# Recognizing a Phosphoribosyltransferase Domain: A Minibinder Case Study

The target is a phosphoribosyltransferase domain-containing protein from Ereboglobus.

Target sequence: MTPLAFEMISARLRAWQFPGGIDGVVGIASGGVVPAALAAHQLGVGMRVIALNYRDEKNEPRHAEPVLLGSAPDLGAWKRVLLVDDVWVSGKSWRAARALLPETIEVLPFVMKGKVDFALISDINGCVMWPWKTYPQTE

Starting binder, a 67-residue minibinder: MKTAEDYLREIARAVARGRPKDEVLREYRDSPESELARPLAEFLYAWWEGASPEQRERAKRRFARLL

The predicted pose of the binder on its target:
Amino acid sequence: MTPLAFEMISARLRAWQFPGGIDGVVGIASGGVVPAALAAHQLGVGMRVIALNYRDEKNEPRHAEPVLLGSAPDLGAWKRVLLVDDVWVSGKSWRAARALLPETIEVLPFVMKGKVDFALISDINGCVMWPWKTYPQTE
Amino acid sequence: MKTAEDYLREIARAVARGRPKDEVLREYRDSPESELARPLAEFLYAWWEGASPEQRERAKRRFARLL
Repeated sequence: MTPLAFEMISARLRAWQFPGGIDGVVGIASGGVVPAALAAHQLGVGMRVIALNYRDEKNEPRHAEPVLLGSAPDLGAWKRVLLVDDVWVSGKSWRAARALLPETIEVLPFVMKGKVDFALISDINGCVMWPWKTYPQTE
Repeated sequence: MKTAEDYLREIARAVARGRPKDEVLREYRDSPESELARPLAEFLYAWWEGASPEQRERAKRRFARLL
């Protein structure tokens, strides 16, 4: 796994060209919460969180459909939002979260890592270690 | 109970006002949301340190209600 430094991520965020006109940011919990806060800071807007459960309590897939944990966030008067996750592999989690937000709101993607043009990091193969996470030591 | 947005605003304000990083990290060490507050402080201080004067001013204007 590739360890990532706070400084590298901060530098990329400072240089990142977000879409214009973003009213607010929504982070997909739990992995997307820190990324969403960083994007909200860069954009100078507020943030909300949406939580989904794709797995049962044993962390195994039960169905393809995610389950909303708690209430969907109140987005108020926001018309154009950034919906943020930590990693994009297939985009399934992002699309599930999008479906739970009002259809009248324009929703644009941003992720920390993925092979997509809206990923902050698209040039590192394999797994990464986020500087804000604690990882078990391998034996 | 503070939300993720509350932590973002508090820490962004502290950074923009020039509070020492260690003081801010200490304030949130035992927070129920230390997994959020600590990374935010680390990132925002690193962001601020590397930002140009123009980027810093833009951040202040965008968060004017925080200052």

Every structure and every verdict on binding below is computed from a modeled interface; none has been measured.

## Trial 1: Ala51Trp and Phe63His

Two loop positions of the binder change together. Ala51 makes only slight contact with the target's Arg14, while Phe63 packs against the target's His41. The swaps put a large aromatic ring at the first position and a smaller, more polar one at the second.

The pair comes out behind in the prediction, by a plain margin, and the starting design remains the running best. The model does not settle on a reliable placement for the variant, so no new contacts can be read. A likely reason is that histidine is a less greasy partner than phenylalanine at position 63, though Ala51Trp may share the blame.

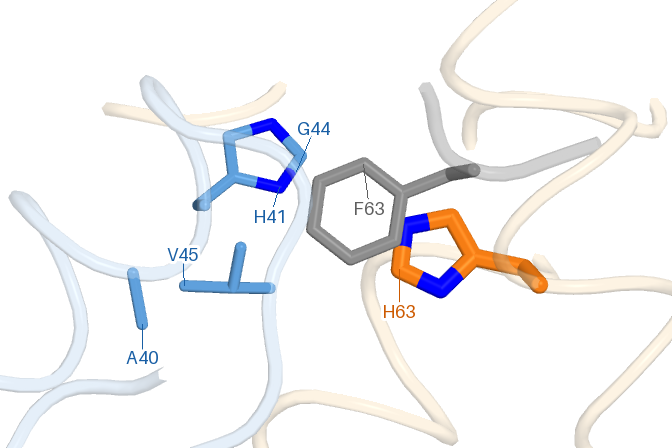
Close-up of Phe63His near target residues Ala40, His41, Gly44 and Val45, with the old side chain gray, the new one orange and the target's residues blue. In every panel, a dashed line is a polar contact in that particular model; the text counts only contacts that most of the models share.

## Trial 2: Tyr7Phe and Leu44Phe

Tyr7, on the binder's helix 1, has no lasting contact with the target, and its swap removes a hydroxyl group. Leu44, on helix 3, packs on the target's His41; its swap trades a branched aliphatic chain for a bulkier aromatic ring.

Computed binding goes down sharply, and the running best is unchanged. The variant has no dependable modeled pose. Since Leu44 is the residue that meets the target, the extra bulk of Phe44 is the likelier problem, but the trial does not separate the two swaps.

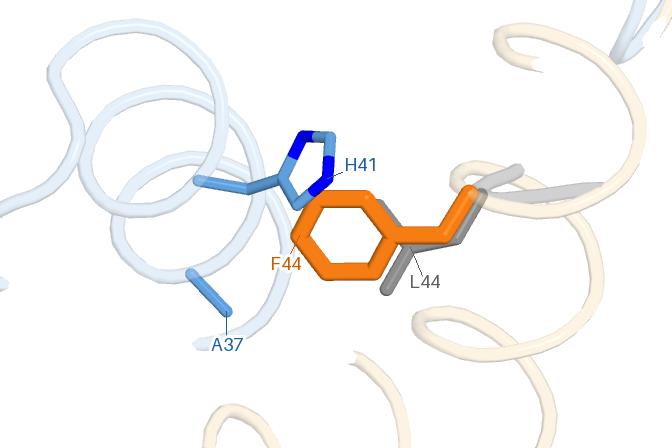
Close-up of Leu44Phe, laid onto the earlier design's pose, near target residues Ala37 and His41.

## Trial 3: Leu40Gln and Phe63Asp

Leu40, on the binder's helix 3, packs on the target's Ala37, and Phe63 again packs on His41. Both swaps replace a hydrophobic side chain with a polar one, and Asp63 also brings a negative charge.

The double swap is predicted to destabilize the complex, a plain loss rather than a drastic one, and neither change is kept. The modeled placement is too uncertain to show what the new residues touch. The probable cause is lost hydrophobic contact, at one position or both.

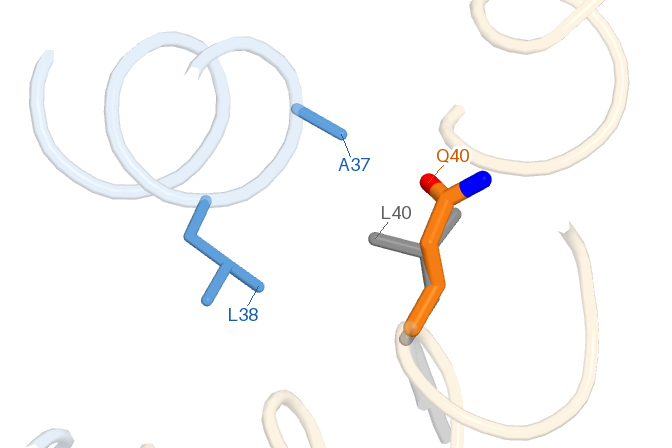
Close-up of Leu40Gln near target residues Ala37 and Leu38.

## Trial 4: Glu33Leu and Trp47Leu

Glu33 lies in a binder loop without a steady target contact. Trp47, on helix 3, does much more: it packs on the target's Arg14 and His41, its side chain hydrogen-bonds to Gln42, and its backbone hydrogen-bonds to Arg14. Leucine now takes both positions.

Predicted binding is far weaker, so the running best stays in place. No trustworthy pose emerges. Leucine is smaller than tryptophan and cannot form a side-chain hydrogen bond, which probably explains much of the loss, although Glu33Leu is not tested alone.

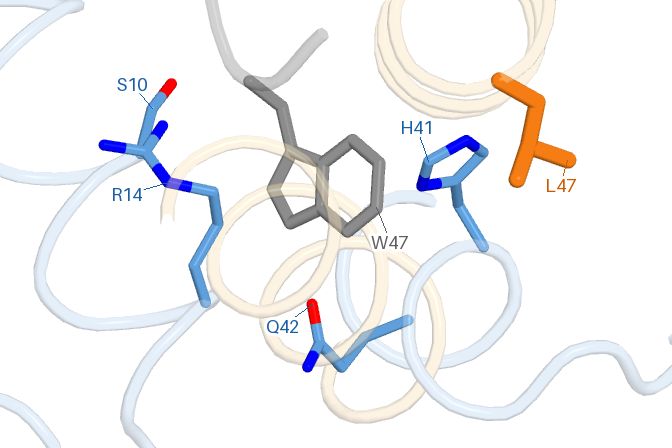
Close-up of Trp47Leu, laid onto the earlier design's pose, near target residues Ser10, Arg14, His41 and Gln42.

## Trial 5: Glu5Ser and Leu44Phe

Glu5, on the binder's helix 1, forms a salt bridge with the target's Arg48, hydrogen-bonds to the backbone of Met47, and packs on Gly46 and Met47. Serine is shorter and uncharged. Leu44Phe returns, again at the contact with His41.

The complex is predicted to be strongly destabilized, and both swaps are dropped. The model offers no firm placement for them. Serine cannot supply the negative charge that pairs with Arg48, a likely part of the loss; Phe44 may supply the rest.

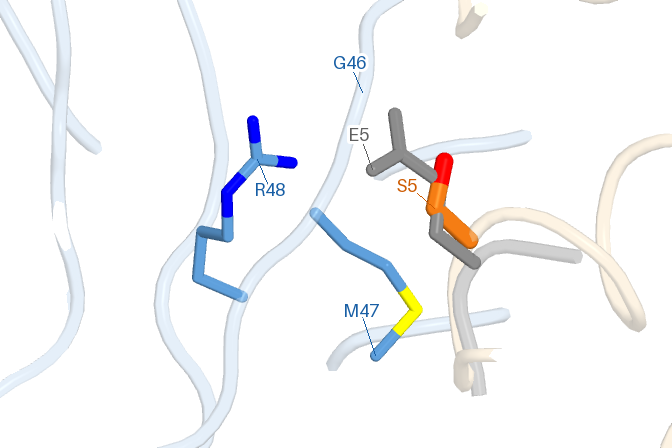
Close-up of Glu5Ser, laid onto the earlier design's pose, near target residues Gly46, Met47 and Arg48.

## Trial 6: Phe43Leu and Arg58Thr

Phe43, on the binder's helix 3, packs on the target's Phe6, Ile9, Leu38, Pro131 and Trp132, and its backbone hydrogen-bonds to Ser10. Arg58, on helix 4, has no steady contact. The swaps make both side chains smaller.

This variant comes out far ahead in the prediction. Both swaps are carried forward, and the design becomes the running best. Leu43 keeps every listed contact except Pro131, Thr58 lightly meets Gln42, Leu43 and Gly44 of the target, and the binder's Arg38 gains a hydrogen bond to the backbone of Trp132. Glu5 no longer packs on Gly46. Leucine may simply fit this hydrophobic patch with less bulk, but the gain belongs to the pair.

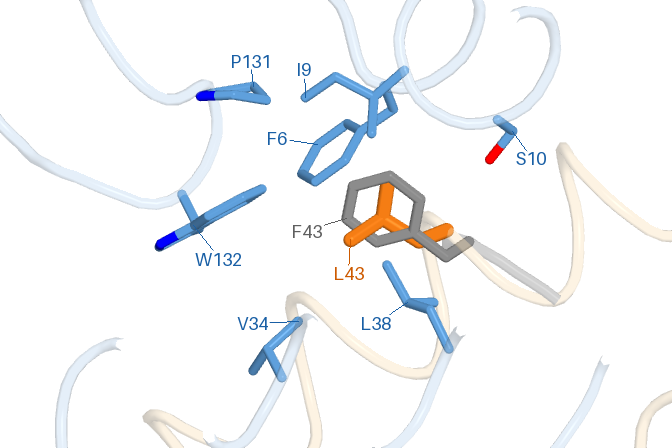
Close-up of Phe43Leu near target residues Phe6, Ile9, Ser10, Val34, Leu38, Pro131 and Trp132.

## Trial 7: Glu42Asp and Phe63Leu

Glu42, on the binder's helix 3, packs on the target's Phe6; aspartate keeps its charge on a shorter chain. Phe63 packs on His41, and leucine keeps its hydrophobic character without the ring.

Against the new running best, computed binding falls a long way, and that design stands. The variant's pose is unresolved. Losing the aromatic ring at position 63 may matter even when the replacement is greasy, but the shortened residue 42 could also contribute.

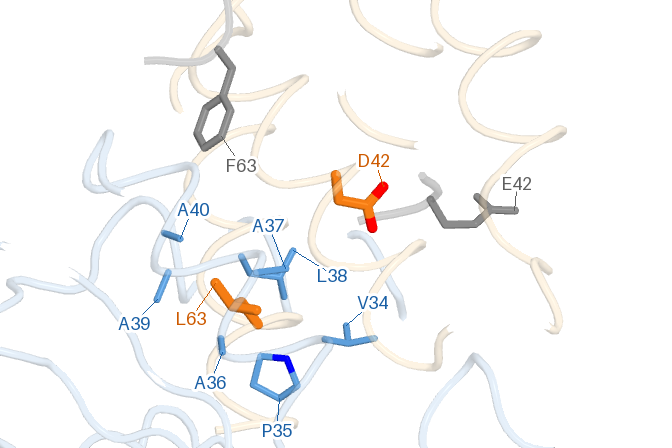
Close-up of Phe63Leu and Glu42Asp, laid onto the earlier design's pose, near the target's Val34 to Ala40 segment.

## Trial 8: Ala46Val and Gly50Glu

Both positions are on the binder's helix 3. Ala46 packs on the target's Glu7, and its backbone hydrogen-bonds to Arg14; Gly50 also makes a backbone hydrogen bond to Arg14. The swaps add a small hydrophobic branch and a negatively charged chain.

Predicted binding holds level, and the running best is retained. Val46 still packs on Glu7 and Glu50 now packs on Arg14, but both backbone hydrogen bonds to Arg14 disappear, as do several contacts elsewhere, including Arg38 with Trp132. Opposite charges at Glu50 and Arg14 may help offset those losses.

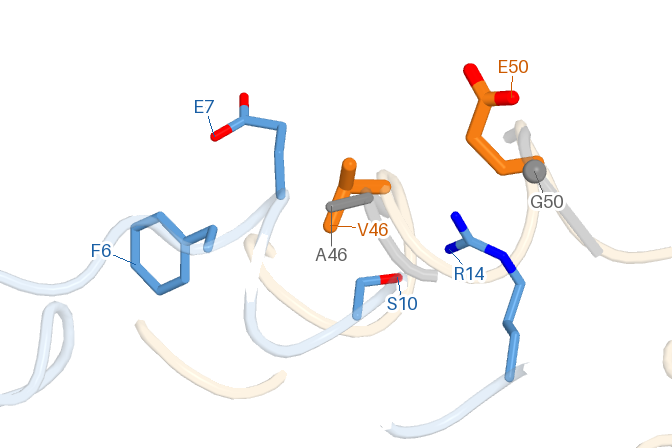
Close-up of Ala46Val and Gly50Glu near target residues Phe6, Glu7, Ser10 and Arg14.

## Trial 9: Leu8Ala and Ala59Glu

Leu8, on the binder's helix 1, packs on the target's Ala37, His41 and Met47. Ala59, on helix 4, packs on His41. One swap trims a hydrophobic side chain, while the other adds length and negative charge.

The prediction puts this variant far behind, and the running best is untouched. Its placement is not modeled with confidence. Alanine offers much less hydrophobic surface than leucine, a probable cost at position 8, but Glu59 cannot be cleared.

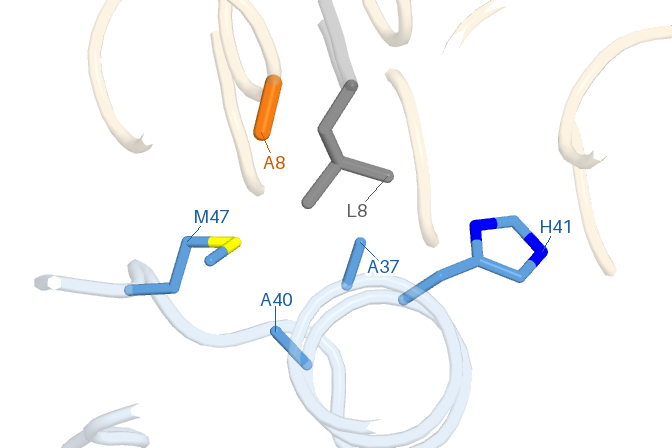
Close-up of Leu8Ala near target residues Ala37, Ala40, His41 and Met47.

## Trial 10: Arg38Lys and Glu42Asn

On the binder's helix 3, Arg38 packs on the target's Trp132 and hydrogen-bonds to its backbone, while Glu42 packs on Phe6. Lysine preserves the positive charge; asparagine removes the negative one.

The two designs are predicted to bind about equally well, so the running best does not change. Lys38 loses its steady contact with the target, yet Asn42 still packs on Phe6. The Arg38 contact therefore appears dispensable, and a negative charge at position 42 does not seem essential.

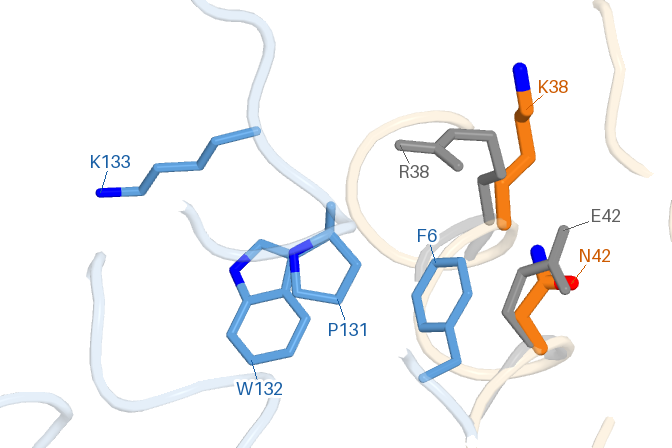
Close-up of Arg38Lys and Glu42Asn near target residues Phe6, Pro131, Trp132 and Lys133.

## Trial 11: Leu8Lys and Leu43Met

Leu8 packs on the target's Ala37, His41 and Met47. Leu43 packs on Phe6, Ile9, Leu38 and Trp132, with a backbone hydrogen bond to Ser10. The swaps introduce a charged chain on helix 1 and a longer, unbranched hydrophobic one on helix 3.

Predicted binding is much weaker, and neither swap is adopted. Met43 keeps all of Leu43's contacts and adds packing on Ser10. Lys8 reaches Ala37, Ala40 and His41 but not Met47, and Glu5 loses its hydrogen bond to Met47's backbone. A charge in a largely hydrophobic setting is the likelier fault, though the pairing leaves Met43 unjudged.

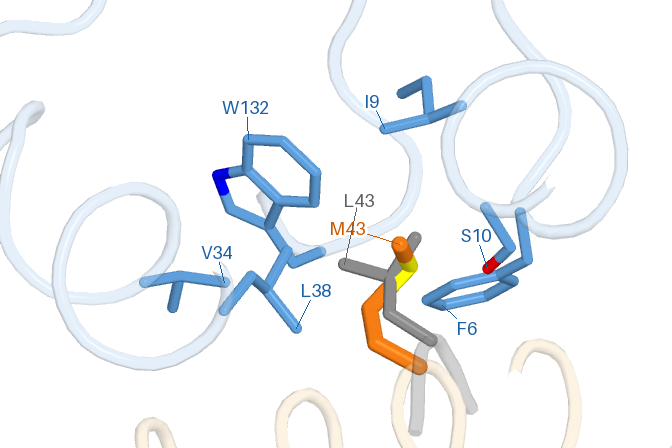
Close-up of Leu43Met near target residues Phe6, Ile9, Ser10, Val34, Leu38 and Trp132.

## Trial 12: Ala59Phe and Arg62Glu

Ala59, on the binder's helix 4, packs on the target's His41, and Arg62, in the following loop, packs on Val45. Phenylalanine adds a large ring at the first position; glutamate reverses the charge at the second.

Computed binding drops heavily, leaving the running best as it was. No clear pose is available to show new contacts. Phe59 may be too bulky for a spot held by alanine, but the effect of Glu62 is not isolated.

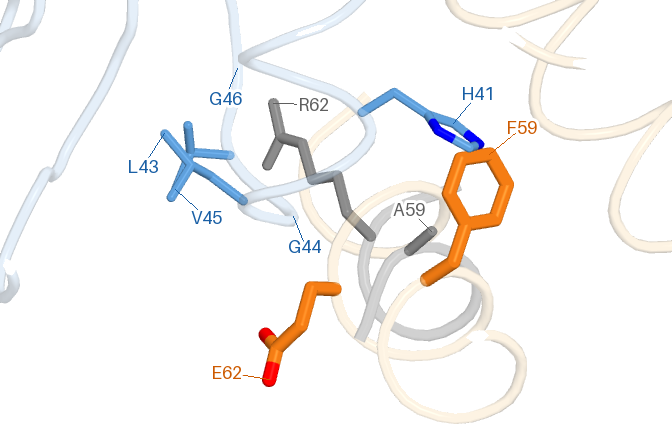
Close-up of Arg62Glu and Ala59Phe, laid onto the earlier design's pose, near target residues His41, Leu43, Gly44, Val45 and Gly46.

## Trial 13: Leu43Glu and Phe63Tyr

Leu43 sits among the target's Phe6, Ile9, Leu38 and Trp132, and its swap places a negative charge there. Phe63 packs on His41, and its swap keeps the ring while adding a hydroxyl group.

The pair is predicted to destabilize the complex severely, so it is set aside. The modeled interface is not reliable enough to list contacts. Glutamate is poorly suited to such a hydrophobic patch and is the likelier culprit; Tyr63 remains untested on its own.

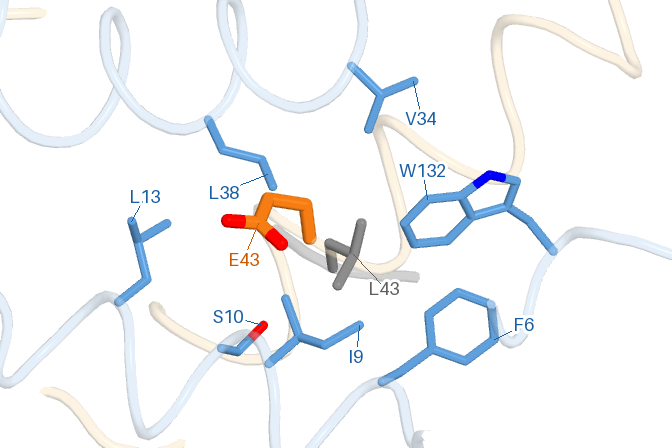
Close-up of Leu43Glu, laid onto the earlier design's pose, near target residues Phe6, Ile9, Ser10, Leu13, Val34, Leu38 and Trp132.

## Trial 14: Arg38Leu and Ala59Gln

Arg38 packs on the target's Trp132 and hydrogen-bonds to its backbone; Ala59 packs on His41. The swaps exchange a charged chain for a hydrophobic one on helix 3 and add a polar, uncharged chain on helix 4.

Neither design pulls ahead in the prediction, and the running best is kept. Leu38 has no steady target contact. Gln59 packs on His41 and Gln42 and hydrogen-bonds to His41's backbone, while the binder's Trp48 also gains contact with His41. Ala46 loses its backbone hydrogen bond to Arg14. These gains and losses may roughly cancel.

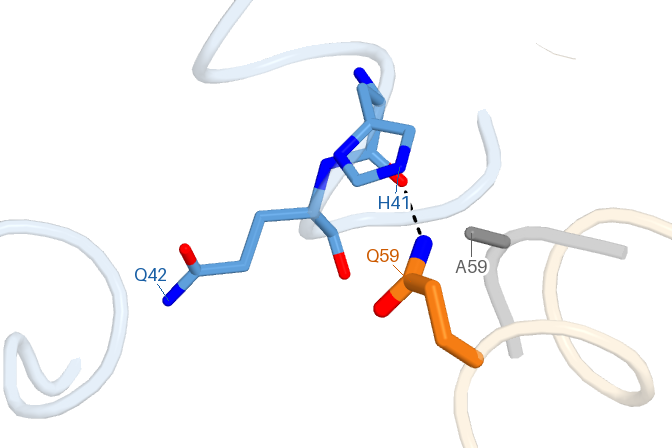
Close-up of Ala59Gln near target residues His41 and Gln42.

## Trial 15: Glu5Gln and Trp47Tyr

Glu5 holds a salt bridge with the target's Arg48 and a hydrogen bond to Met47's backbone. Trp47 packs on Arg14, His41 and Gln42, hydrogen-bonds to Gln42 through its side chain, and makes backbone hydrogen bonds to Ser10 and Arg14. Glutamine removes the charge; tyrosine supplies a smaller aromatic side chain.

The variant falls far behind in predicted binding, and both original residues stay. Its pose is left undefined. Glutamine is close to glutamate in size but cannot form the salt bridge, so lost charge is a reasonable suspect, alongside the smaller Tyr47.

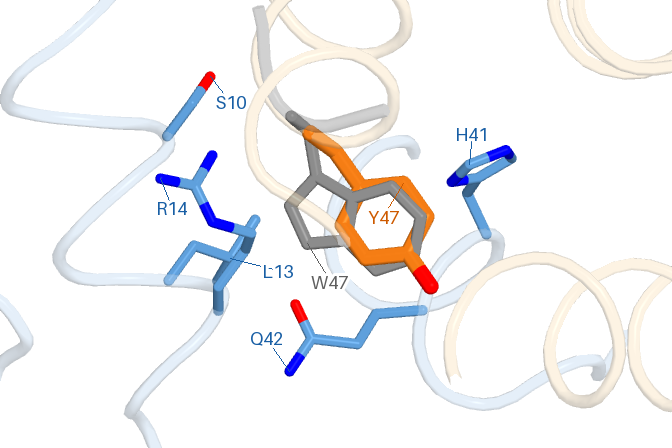
Close-up of Trp47Tyr, laid onto the earlier design's pose, near target residues Ser10, Leu13, Arg14, His41 and Gln42.

## Trial 16: Ala46Ile and Arg62His

Ala46, on the binder's helix 3, packs on the target's Glu7 and makes a backbone hydrogen bond to Arg14. Arg62, in the loop after helix 4, packs on Val45. The swaps enlarge a hydrophobic side chain and replace a long charged one with a compact ring.

Computed binding goes up by a plain margin. Both swaps are carried forward in the new running best. Ile46 packs on Phe6, Glu7 and Ser10 while keeping the Arg14 hydrogen bond, and His62 packs on Gly44, Val45 and Gly46. Ala4 loses its contact with Met47, and Gly50 its hydrogen bond to Arg14. The added hydrophobic surface of Ile46 probably helps, but His62 may deserve part of the credit.

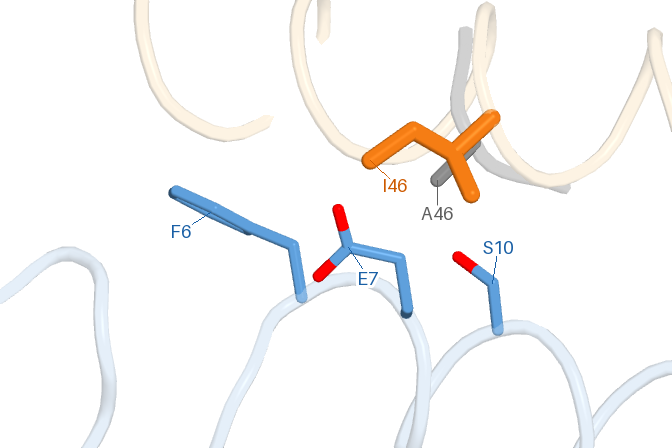
Close-up of Ala46Ile near target residues Phe6, Glu7 and Ser10.

## Trial 17: Glu42Arg and Ala51Gly

Glu42 packs on the target's Phe6, and Ala51 only grazes Arg14. Arginine reverses the charge at the first position with a longer chain; glycine removes the small side chain at the second.

Predicted binding is far weaker, and the running best survives intact. The model gives no secure placement for either new residue. The longer, positively charged Arg42 may be hard to accommodate, but Ala51Gly changes at the same time.

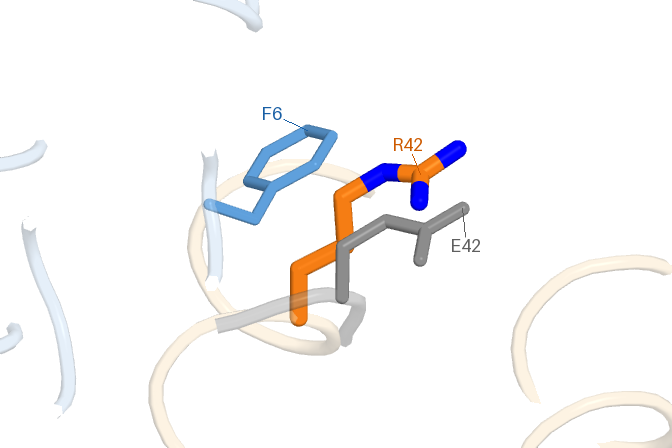
Close-up of Glu42Arg, laid onto the earlier design's pose, near target residue Phe6.

## The best design

The overall best is the design from trial 16. It differs from the start by Phe43Leu, Ala46Ile, Arg58Thr and Arg62His, and is predicted to bind far more strongly.

Final binder: MKTAEDYLREIARAVARGRPKDEVLREYRDSPESELARPLAELLYIWWEGASPEQRETAKRHFARLL

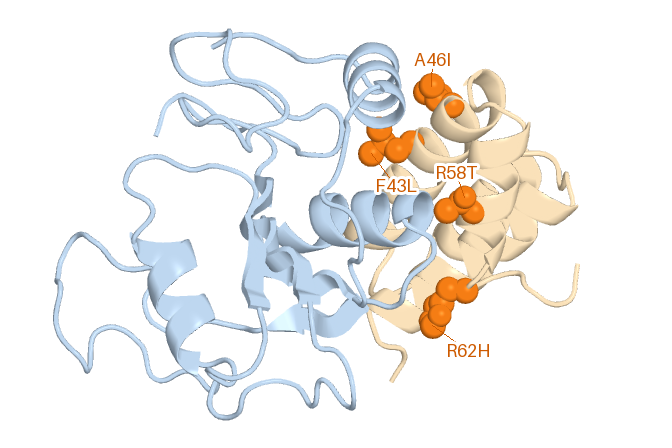
The whole final complex, with the target pale blue, the binder pale orange and the side chains that differ from the start shown as orange spheres.

## What this target wants from a binder

The predictions favor a hydrophobic helix 3 at the center of the interface. Position 43 suits leucine against the target's Phe6, Ile9, Leu38 and Trp132; glutamate there accompanies a large loss, while methionine keeps the contacts but is never judged alone. Position 46 appears to welcome a larger aliphatic chain, with isoleucine part of a gain and valine part of a neutral pair. Leucine is the safer choice at positions 40 and 44, and tryptophan at 47, where both smaller replacements coincide with large losses.

On helix 1, Leu8 supplies hydrophobic contact, and Glu5 offers the negative charge that pairs with the target's Arg48. Every variant lacking either residue fares much worse, always with a second swap present. Near the target's Gly44 to Gly46 loop, His62 belongs to an improved pair, and Phe63 is best left alone, since no replacement tried there succeeds.

Some positions look more forgiving. Arg38 can lose its contact with Trp132 without a predicted penalty in two pairs. Position 42 tolerates asparagine, but aspartate and arginine both appear in failed pairs. Position 59 accepts glutamine in a neutral pair, whereas glutamate and phenylalanine accompany losses.

The main things to avoid are charge within the hydrophobic patches, trimming Leu8 or Trp47, and removing the charge of Glu5. Because the swaps come in pairs, these remain predicted preferences, not proven rules for single residues.